Target: polymerase nucleotidyl transferase domain-containing protein, from unclassified Betaproteobacteria.

Target sequence: MRAQVLAQKPLLRAVAARHGVRSLALFGSAARGEARAASDLDFLVELEEGRSLVDLVGVKQDLEALFGRPVDAFTRASLRPEVRAAARADLVRII

Starting nanobody (binder), with residues numbered sequentially along each chain: QVQLVESGGGLVQPGRSLRLSCAASGYTGSNYYSAWYRQAPGKQRELVASIIDDDLTGYADSVKGRFTISRDNGKNTVYLQMNSLKPEDTAVYYCNVRFKDYWGQGTQVTVSS

Modelled complex:
């Protein structure tokens, strides 16, 4: 799954441009190479200034359309501290 | 059962154009993701172009500005317009839909110098 996500970098750049995303990273089981075929994909999203939760929902929706599976899109503030620490160790930077 | 039929390949001279088509059938529900991949002899299959909905597109650097991916409205047909073809574009071209591991036989594109 990790390599499959990275292969989509051109389209992921288009999603990021559409919604004002400064950075995009994969984390969790997919980033560790442990994801199953039906597992959710977890993304850490940093939005540009002036963007809102509407843009975050748009990112989630485009990623779900791309990957055909549930996607969770988080900001750093939306992660619990222990999850944030674990995610930092696992991050696969895409943008 | 999903079926993908790629067509439109052929032998062309450098600088010419081809238009590939992919007809997809046998699945239920909406499909918003489509892509074209290619595989040259002795190389790994590589992403060439991808699209979600009918407006967000991504291209490999090697084809940007020369190739255009599109979908027809209301049909399960995906196109790849290939302009200014180069010998390096020689490969079997495969389409992919729904981001699933479904592959047809592909269509051969040969650009002879």
């Amino acid at each position: 799954m990790r390599a499959q996500v990275l292969a989509q970098k051109p389209l992921l750049r288009a999603v990021a441009a559409r919604h004002g995303v400064r950075s995009l990273a994969l984390f969790g089981s997919a980033a560790r190479g442990e994801a199953r075929a039906a597992s959710d994909l977890d993304f850490l999203v940093e939005l540009e200034e002036g963007r809102s939760l509407v843009d975050l929902v748009g990112v989630k929706q485009d990623l779900e359309a791309l990957f055909g599976r549930p996607v969770d899109a988080f900001t750093r503030a939306s992660l619990r501290p222990e999850v944030r620490a674990a995610a930092r160790a696992d991050l696969v930077r895409i943008i | 059962q999903v079926q993908l039929v790629e067509s439109g390949g052929g032998l062309v001279q450098p600088g010419r154009s081809l238009r590939l088509s992919c007809a997809a059938s046998g699945y239920t529900g909406s499909n918003y993701y489509s892509a074209w991949y290619r595989q040259a002899p002795g190389k790994q299959r590589e992403l060439v172009a991808s699209i979600i909905d009918d407006d967000l597109t991504g291209y490999a650097d090697s084809v940007k500005g020369r190739f255009t991916i599109s979908r027809d409205n209301g049909k399960n047909t995906v196109y790849l317009q290939m302009n200014s073809l180069k010998p390096e574009d020689t490969a079997v071209y495969y389409c992919n839909v729904r981001f699933k591991d479904y592959w047809g036989q592909g269509t051969q594109v040969t650009v002879s110098s």

Every structure and every effect described here is computed, judged from the modelled interface and not measured, so whether any of these designs really binds is unknown.

## Round 1: Y33H and G58R

Versus the working design, here the starting sequence, Y to H at position 33 with G to R at position 58 is predicted to bind far worse, so neither change is kept. The binder's Y33, in CDR1, hydrogen-bonds to the target's Q8 and lies against target L11 and L66. G58, in CDR2, only grazes target P10 and L11. With both changes the model finds no reliable docked arrangement. A likely reason is that histidine is a more polar, smaller partner for L11 and L66, though bulky, charged R58 could be equally at fault.

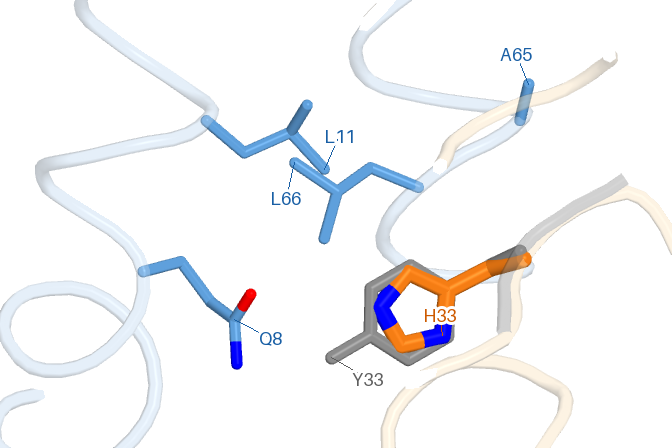
Y to H at position 33, laid onto the earlier pose, with the old side chain in gray, the new one in orange and target residues Q8, L11, A65 and L66 in blue. Only one of the repeated predictions is pictured each time, with dashes for its possible hydrogen bonds; the text follows the consensus of the predictions, so the two can differ.

## Round 2: S50L, L56Q, Y59L and F99I

Following S to L at position 50, L to Q at 56, Y to L at 59 and F to I at 99, predicted binding to the target is greatly reduced, and the working design stays as it was. In it, CDR3 residue F99 covers target Q4, Q8, L66 and F67, while three CDR2 residues work nearby: S50 against L11, L56 against A14, V15 and R18, and Y59 lightly at P10. The model cannot place the variant with confidence. Losing the aromatic ring at 99 may contribute, but the four changes cannot be separated.

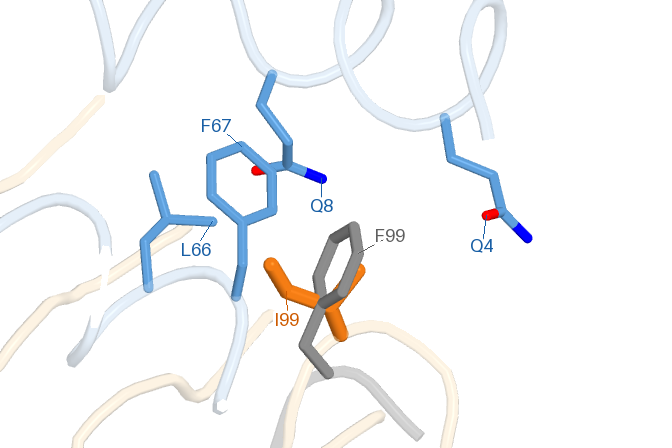
F to I at position 99, laid onto the earlier pose, beside target residues Q4, Q8, L66 and F67.

## Round 3: Y32V, D53Q, G58Q and F99H

With Y to V at position 32, D to Q at 53, G to Q at 58 and F to H at 99 introduced, the binder's predicted affinity for the target falls sharply, and all four changes are dropped. Before them, Y32 rests on target A65, D53 has no steady partner, G58 skims P10 and L11, and F99 spans Q4, Q8, L66 and F67. Afterwards no dependable pose remains. Histidine is smaller and more polar than phenylalanine, which probably suits L66 and F67 less well, but the blame is shared.

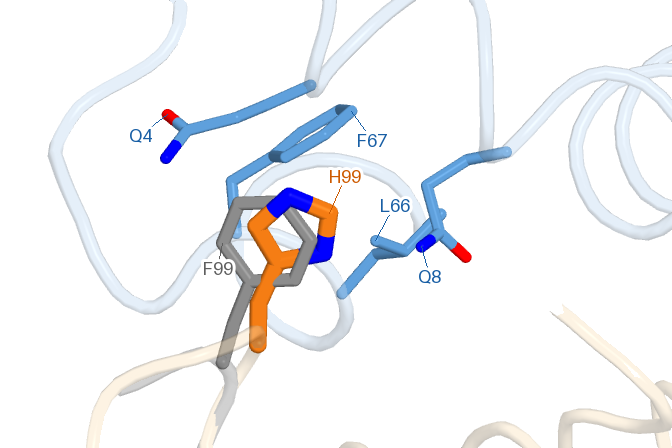
F to H at position 99, laid onto the earlier pose, beside target residues Q4, Q8, L66 and F67.

## Round 4: K100N

In the variant with K to N at position 100, the interaction with the target is predicted to be strengthened, a plain gain, and N100 enters the working design. This CDR3 position has no steady target contact as lysine; as asparagine it just reaches the target's Q4. The change is made alone, so the gain belongs to it, but so light a touch hardly explains the result.

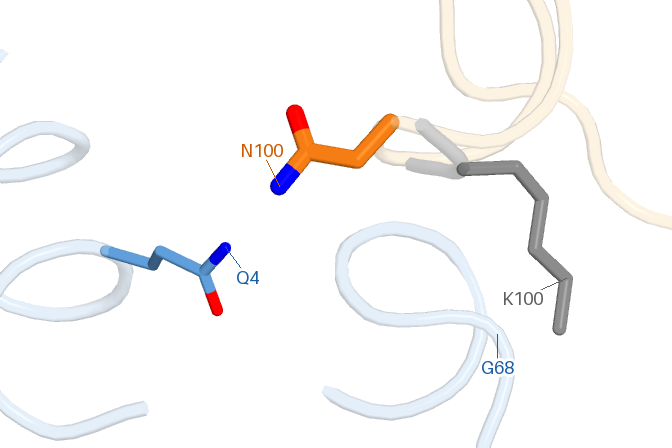
K to N at position 100, with target residues Q4 and G68.

## Round 5: Y33K, G58A, Y59D and F99Y

The variant with Y to K at position 33, G to A at 58, Y to D at 59 and F to Y at 99 is predicted to show far weaker binding than the working design, which therefore stands. The original Y33 bonds to target Q8 and covers L11 and L66; F99 lies over Q4, Q8, L66 and F67; G58 and Y59 sit lightly near P10. None of this is recovered in a trustworthy pose. Charged K33 facing L11 and L66 is a plausible problem, although the other three changes may matter as much.

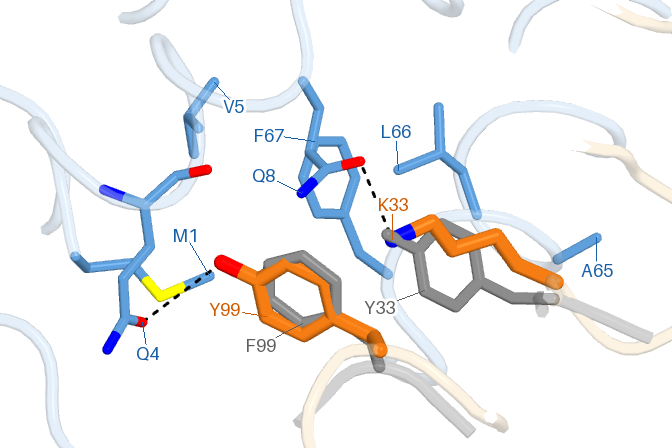
Y to K at position 33 and F to Y at position 99, with target residues M1, Q4, V5, Q8, A65, L66 and F67.

## Round 6: Y33F and D54S

Versus the working design, Y to F at position 33 with D to S at position 54 is predicted to bind better, by a plain margin, and both changes are carried forward. F33 gives up the hydrogen bond to target Q8 but still covers Q8, L11 and L66. S54 has no steady contact, as D54 had none. Elsewhere, the binder's S50 now hydrogen-bonds to Q8, L47 reaches P10, F99 reaches V5, and D53 no longer sits close to the like-charged D62 of the target. Relief of that repulsion may help; which change brings the gain is unresolved.

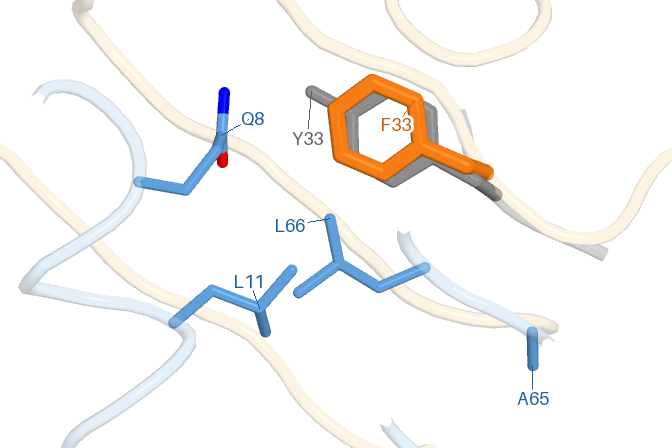
Y to F at position 33, with target residues Q8, L11, A65 and L66.

## Round 7: N31I, Y32K, D53E and F99W

Following N to I at position 31, Y to K at 32, D to E at 53 and F to W at 99, predicted binding to the target is enhanced, again plainly, and all four changes join the working design. I31 touches nothing steadily, like N31 before it. K32 keeps the contact with target A65, and E53 newly joins it there. W99 holds M1, Q4, V5, L66 and F67, adds R69 and leaves Q8. The salt bridge between the binder's D55 and target R18 disappears. The larger aromatic surface of tryptophan may outweigh that loss, but no single change can claim the gain.

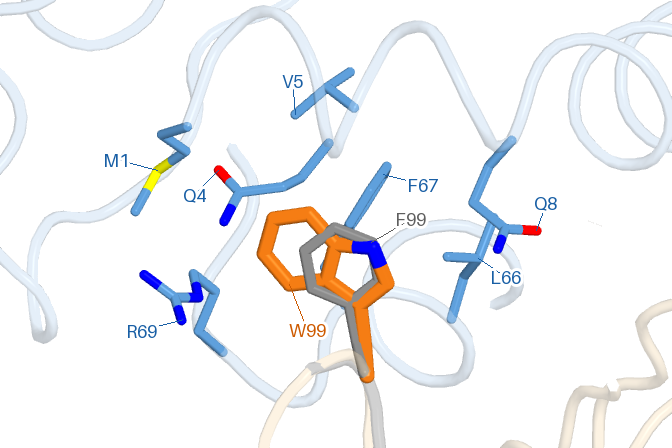
F to W at position 99, with target residues M1, Q4, V5, Q8, L66, F67 and R69.

## Round 8: L56I and W99F

With L to I at position 56 and W to F at position 99 introduced, the binder's predicted affinity for the target holds about steady, and the working design keeps L56 and W99. I56 retains A14, V15 and R18 and adds L11. F99 returns to Q8 but leaves M1, V5 and R69, and S54 loses hydrogen bonds to R18 from both its backbone and its side chain. Both new residues remain nonpolar, which may be why the mixed gains and losses roughly cancel.

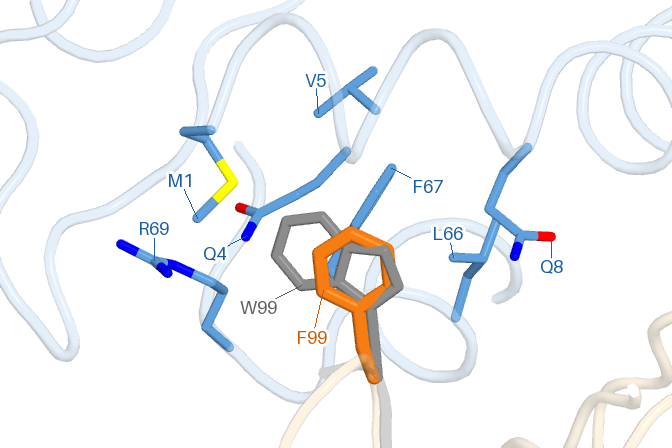
W to F at position 99, with target residues M1, Q4, V5, Q8, L66, F67 and R69.

## Round 9: I52G

In the variant with I to G at position 52, the interaction with the target is predicted to be greatly weakened, and I52 is retained. This CDR2 isoleucine lies against target L11, D62, A65 and L66. Glycine has no side chain to fill that space, the likely reason the model loses its confident pose. Here the effect belongs to one change.

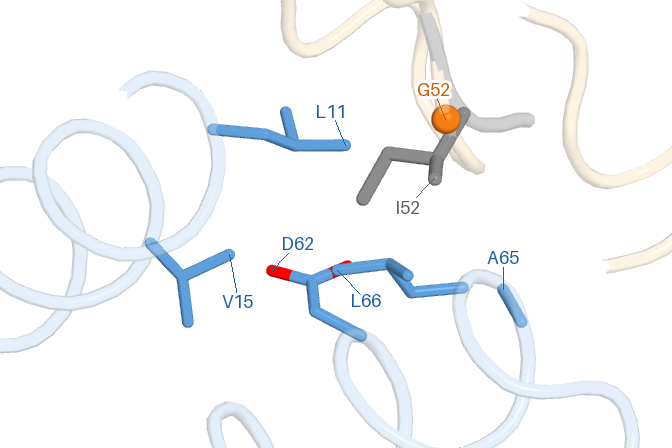
I to G at position 52, laid onto the earlier pose, with target residues L11, V15, D62, A65 and L66.

## Round 10: I52N

The variant with I to N at position 52 is predicted to show far weaker binding than the working design, so I52 stays. The same neighbors are at stake: target L11, D62, A65 and L66. Asparagine does have a side chain, but a polar one, probably a poor match for the nonpolar L11, A65 and L66. Again no pose can be trusted, and again a single change is responsible.

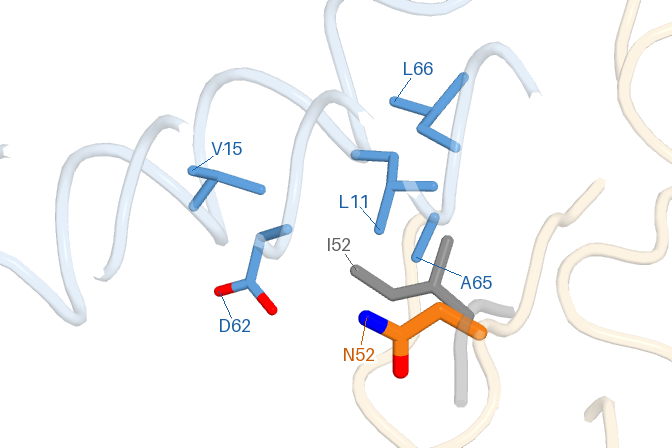
I to N at position 52, laid onto the earlier pose, with target residues L11, V15, D62, A65 and L66.

## Round 11: K32Y, E53D, L56I and W99Y

Versus the working design, K to Y at position 32, E to D at 53, L to I at 56 and W to Y at 99 together are predicted to bind far worse, and none is adopted. K32 and E53 both rest on target A65, L56 on A14, V15 and R18, and W99 across M1, Q4, V5, L66, F67 and R69. The variant yields no firm pose. Tyrosine is smaller than tryptophan and carries a polar hydroxyl, which may suit L66 and F67 less well, but the contacts cannot single out a culprit.

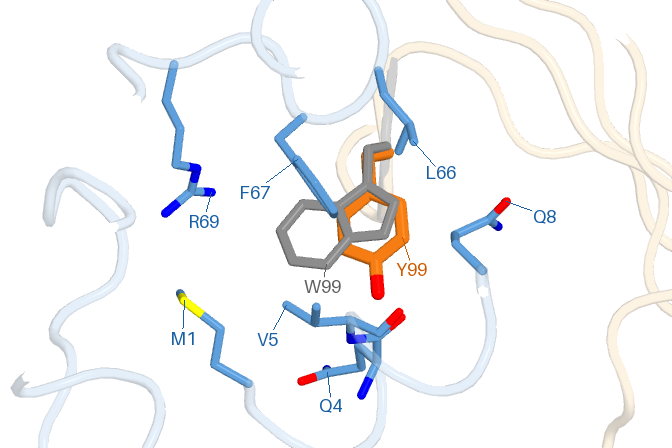
W to Y at position 99, laid onto the earlier pose, with target residues M1, Q4, V5, Q8, L66, F67 and R69.

## Round 12: S50M, S54Y, L56Y and G58Y

Following S to M at position 50, S to Y at 54, L to Y at 56 and G to Y at 58, predicted binding to the target is greatly reduced, and the working design is unchanged. All four lie in CDR2. S50 bonds to target Q8; S54 bonds to R18 through its backbone and to R18 and D62 through its side chain; L56 covers A14, V15 and R18; G58 brushes P10 and L11. Four larger side chains at once probably crowd this surface, and the docked arrangement becomes uncertain.

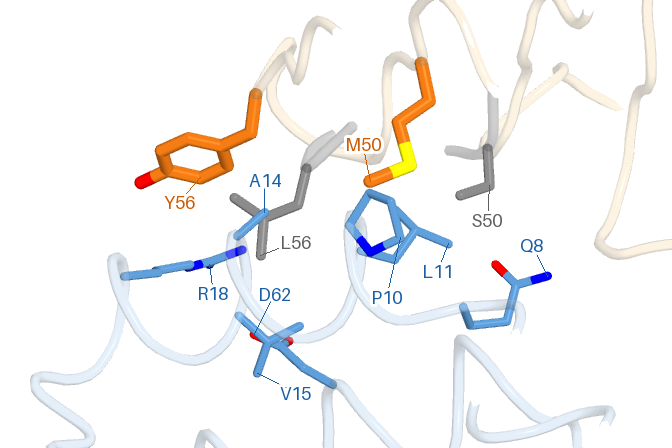
S to M at position 50 and L to Y at position 56, with target residues Q8, P10, L11, A14, V15, R18 and D62.

## Round 13: K32N, S54Q, L56Y and T57H

With K to N at position 32, S to Q at 54, L to Y at 56 and T to H at 57 introduced, the binder's predicted affinity for the target falls sharply, and the changes are discarded. They put at risk K32's contact with target A65, S54's bonds to R18 and D62, L56's cover of A14, V15 and R18, and T57's faint touch on L11 and A14. No convincing pose results. Bulkier Y56 may fit poorly, but it is never tested alone.

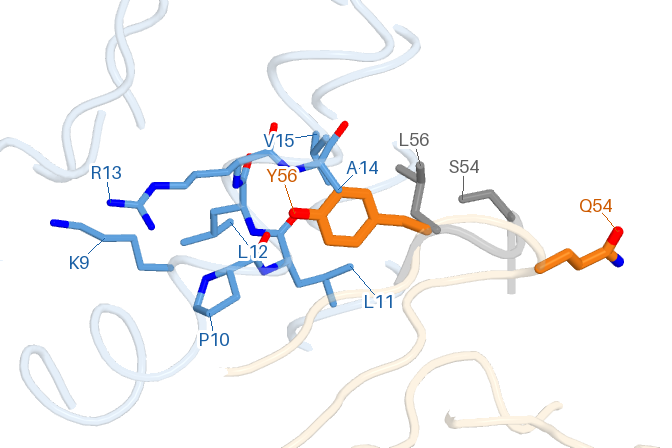
S to Q at position 54 and L to Y at position 56, laid onto the earlier pose, with target residues K9, P10, L11, L12, R13, A14 and V15.

## Round 14: I52F and Y59L

In the variant with I to F at position 52 and Y to L at position 59, the interaction with the target is predicted to be greatly weakened, and both original residues stay. F52 is nonpolar, like the I52 that meets target L11, D62, A65 and L66, but larger, so it may not fit the same space. Y59 makes only slight contact with P10, yet its replacement could also contribute to the lost pose.

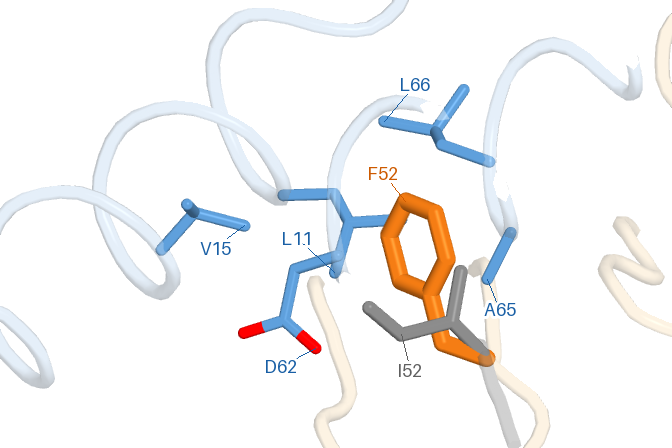
I to F at position 52, laid onto the earlier pose, with target residues L11, V15, D62, A65 and L66.

## Round 15: S50D and Y59D

The variant with S to D at position 50 and Y to D at position 59 is predicted to show far weaker binding than the working design, which is left as it is. S50 hydrogen-bonds to target Q8, and Y59 lightly meets P10. The pair adds two negative charges near the nonpolar P10 and L11, a probable cost, and the model no longer commits to a pose. The two effects remain entangled.

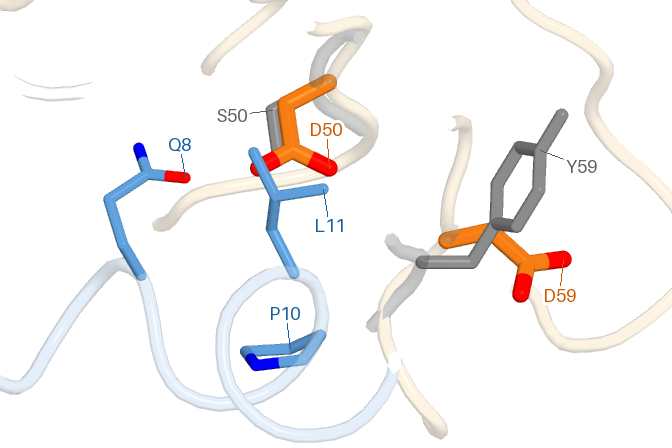
S to D at position 50 and Y to D at position 59, laid onto the earlier pose, with target residues Q8, P10 and L11.

## Round 16: K32W, I52R, E53F and G58M

Versus the working design, K to W at position 32, I to R at 52, E to F at 53 and G to M at 58 together are predicted to bind far worse, and all are rejected. K32 and E53 share target A65, I52 meets L11, D62, A65 and L66, and G58 sits lightly by P10 and L11. The variant has no reliable placement. A long, charged arginine is likely a poor substitute for I52 beside L11 and L66, though three other changes accompany it.

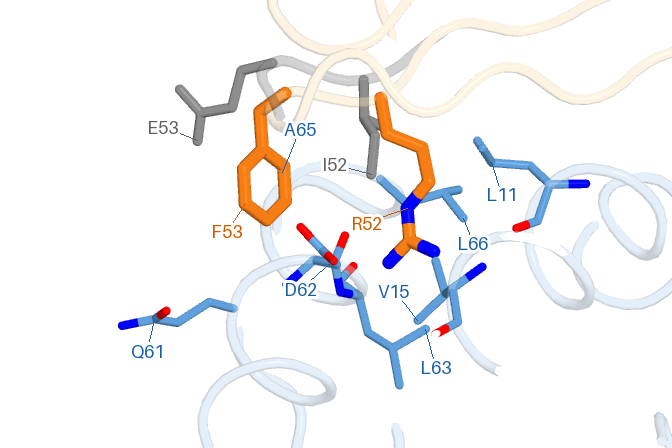
I to R at position 52 and E to F at position 53, laid onto the earlier pose, with target residues L11, V15, Q61, D62, L63, A65 and L66.

## Round 17: G58F

Following G to F at position 58, predicted binding to the target is greatly reduced, and G58 remains. This time a pose survives: F58 lies firmly against target P10 and L11, and W99 gains Q8. But F33 and L47 both leave Q8, and Y37 loses its hydrogen bond there. The bulk of phenylalanine probably displaces neighbors whose contacts matter more than the ones it adds.

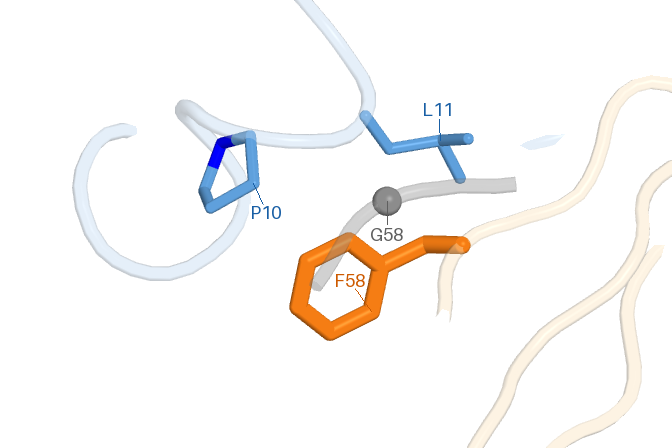
G to F at position 58, with target residues P10 and L11.

## The final design

The best design overall is the one reached in round 7, predicted to bind far better than the start. It carries N31I, Y32K, Y33F, D53E, D54S, F99W and K100N.

Final nanobody: QVQLVESGGGLVQPGRSLRLSCAASGYTGSIKFSAWYRQAPGKQRELVASIIESDLTGYADSVKGRFTISRDNGKNTVYLQMNSLKPEDTAVYYCNVRWNDYWGQGTQVTVSS

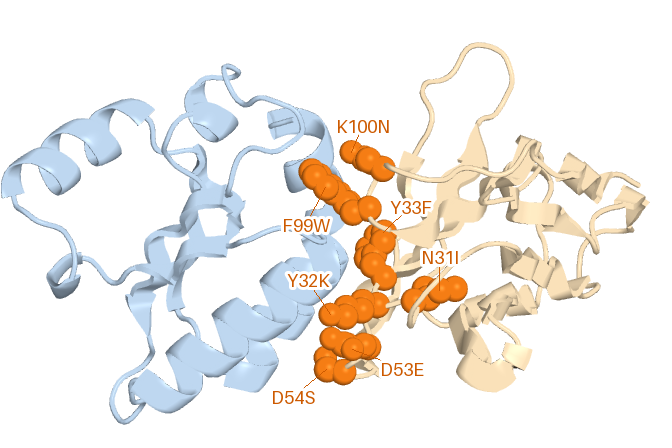
The whole final complex, with the target in pale blue, the binder in pale orange and the side chains that differ from the start as orange spheres.

## What this target wants from a binder

The predictions favor a largely nonpolar binder surface against the target's L11, L66 and F67, with a few polar contacts around it. The clearest requirement is isoleucine at position 52: glycine and asparagine each fail there alone, and phenylalanine and arginine fail in company. Position 58 favors glycine. Phenylalanine alone is costly despite its added contacts, and every other replacement, even alanine, appears only in failing groups.

Position 99 favors a large, nonpolar aromatic. Tryptophan and phenylalanine come out about level when L56I accompanies the swap, while isoleucine, histidine and tyrosine occur only in failing combinations. Position 33 seems to want phenylalanine over L11 and L66; tyrosine is workable, and histidine and lysine are doubtful. Position 56 suits leucine or perhaps isoleucine beside A14 and V15, with glutamine and tyrosine less promising.

Small serines seem to suit position 50, bonding to Q8, and position 54, bonding to R18 and D62; their larger or charged replacements fail, though always alongside other changes. K32 and E53 both rest on A65 in the best design, but their separate worth is unknown. Asparagine at 100 is favored over lysine on its own evidence, for reasons the contacts leave unclear. The main things to avoid are polar or missing side chains at 52, bulk at 58 and, more tentatively, several enlarged CDR2 residues at once.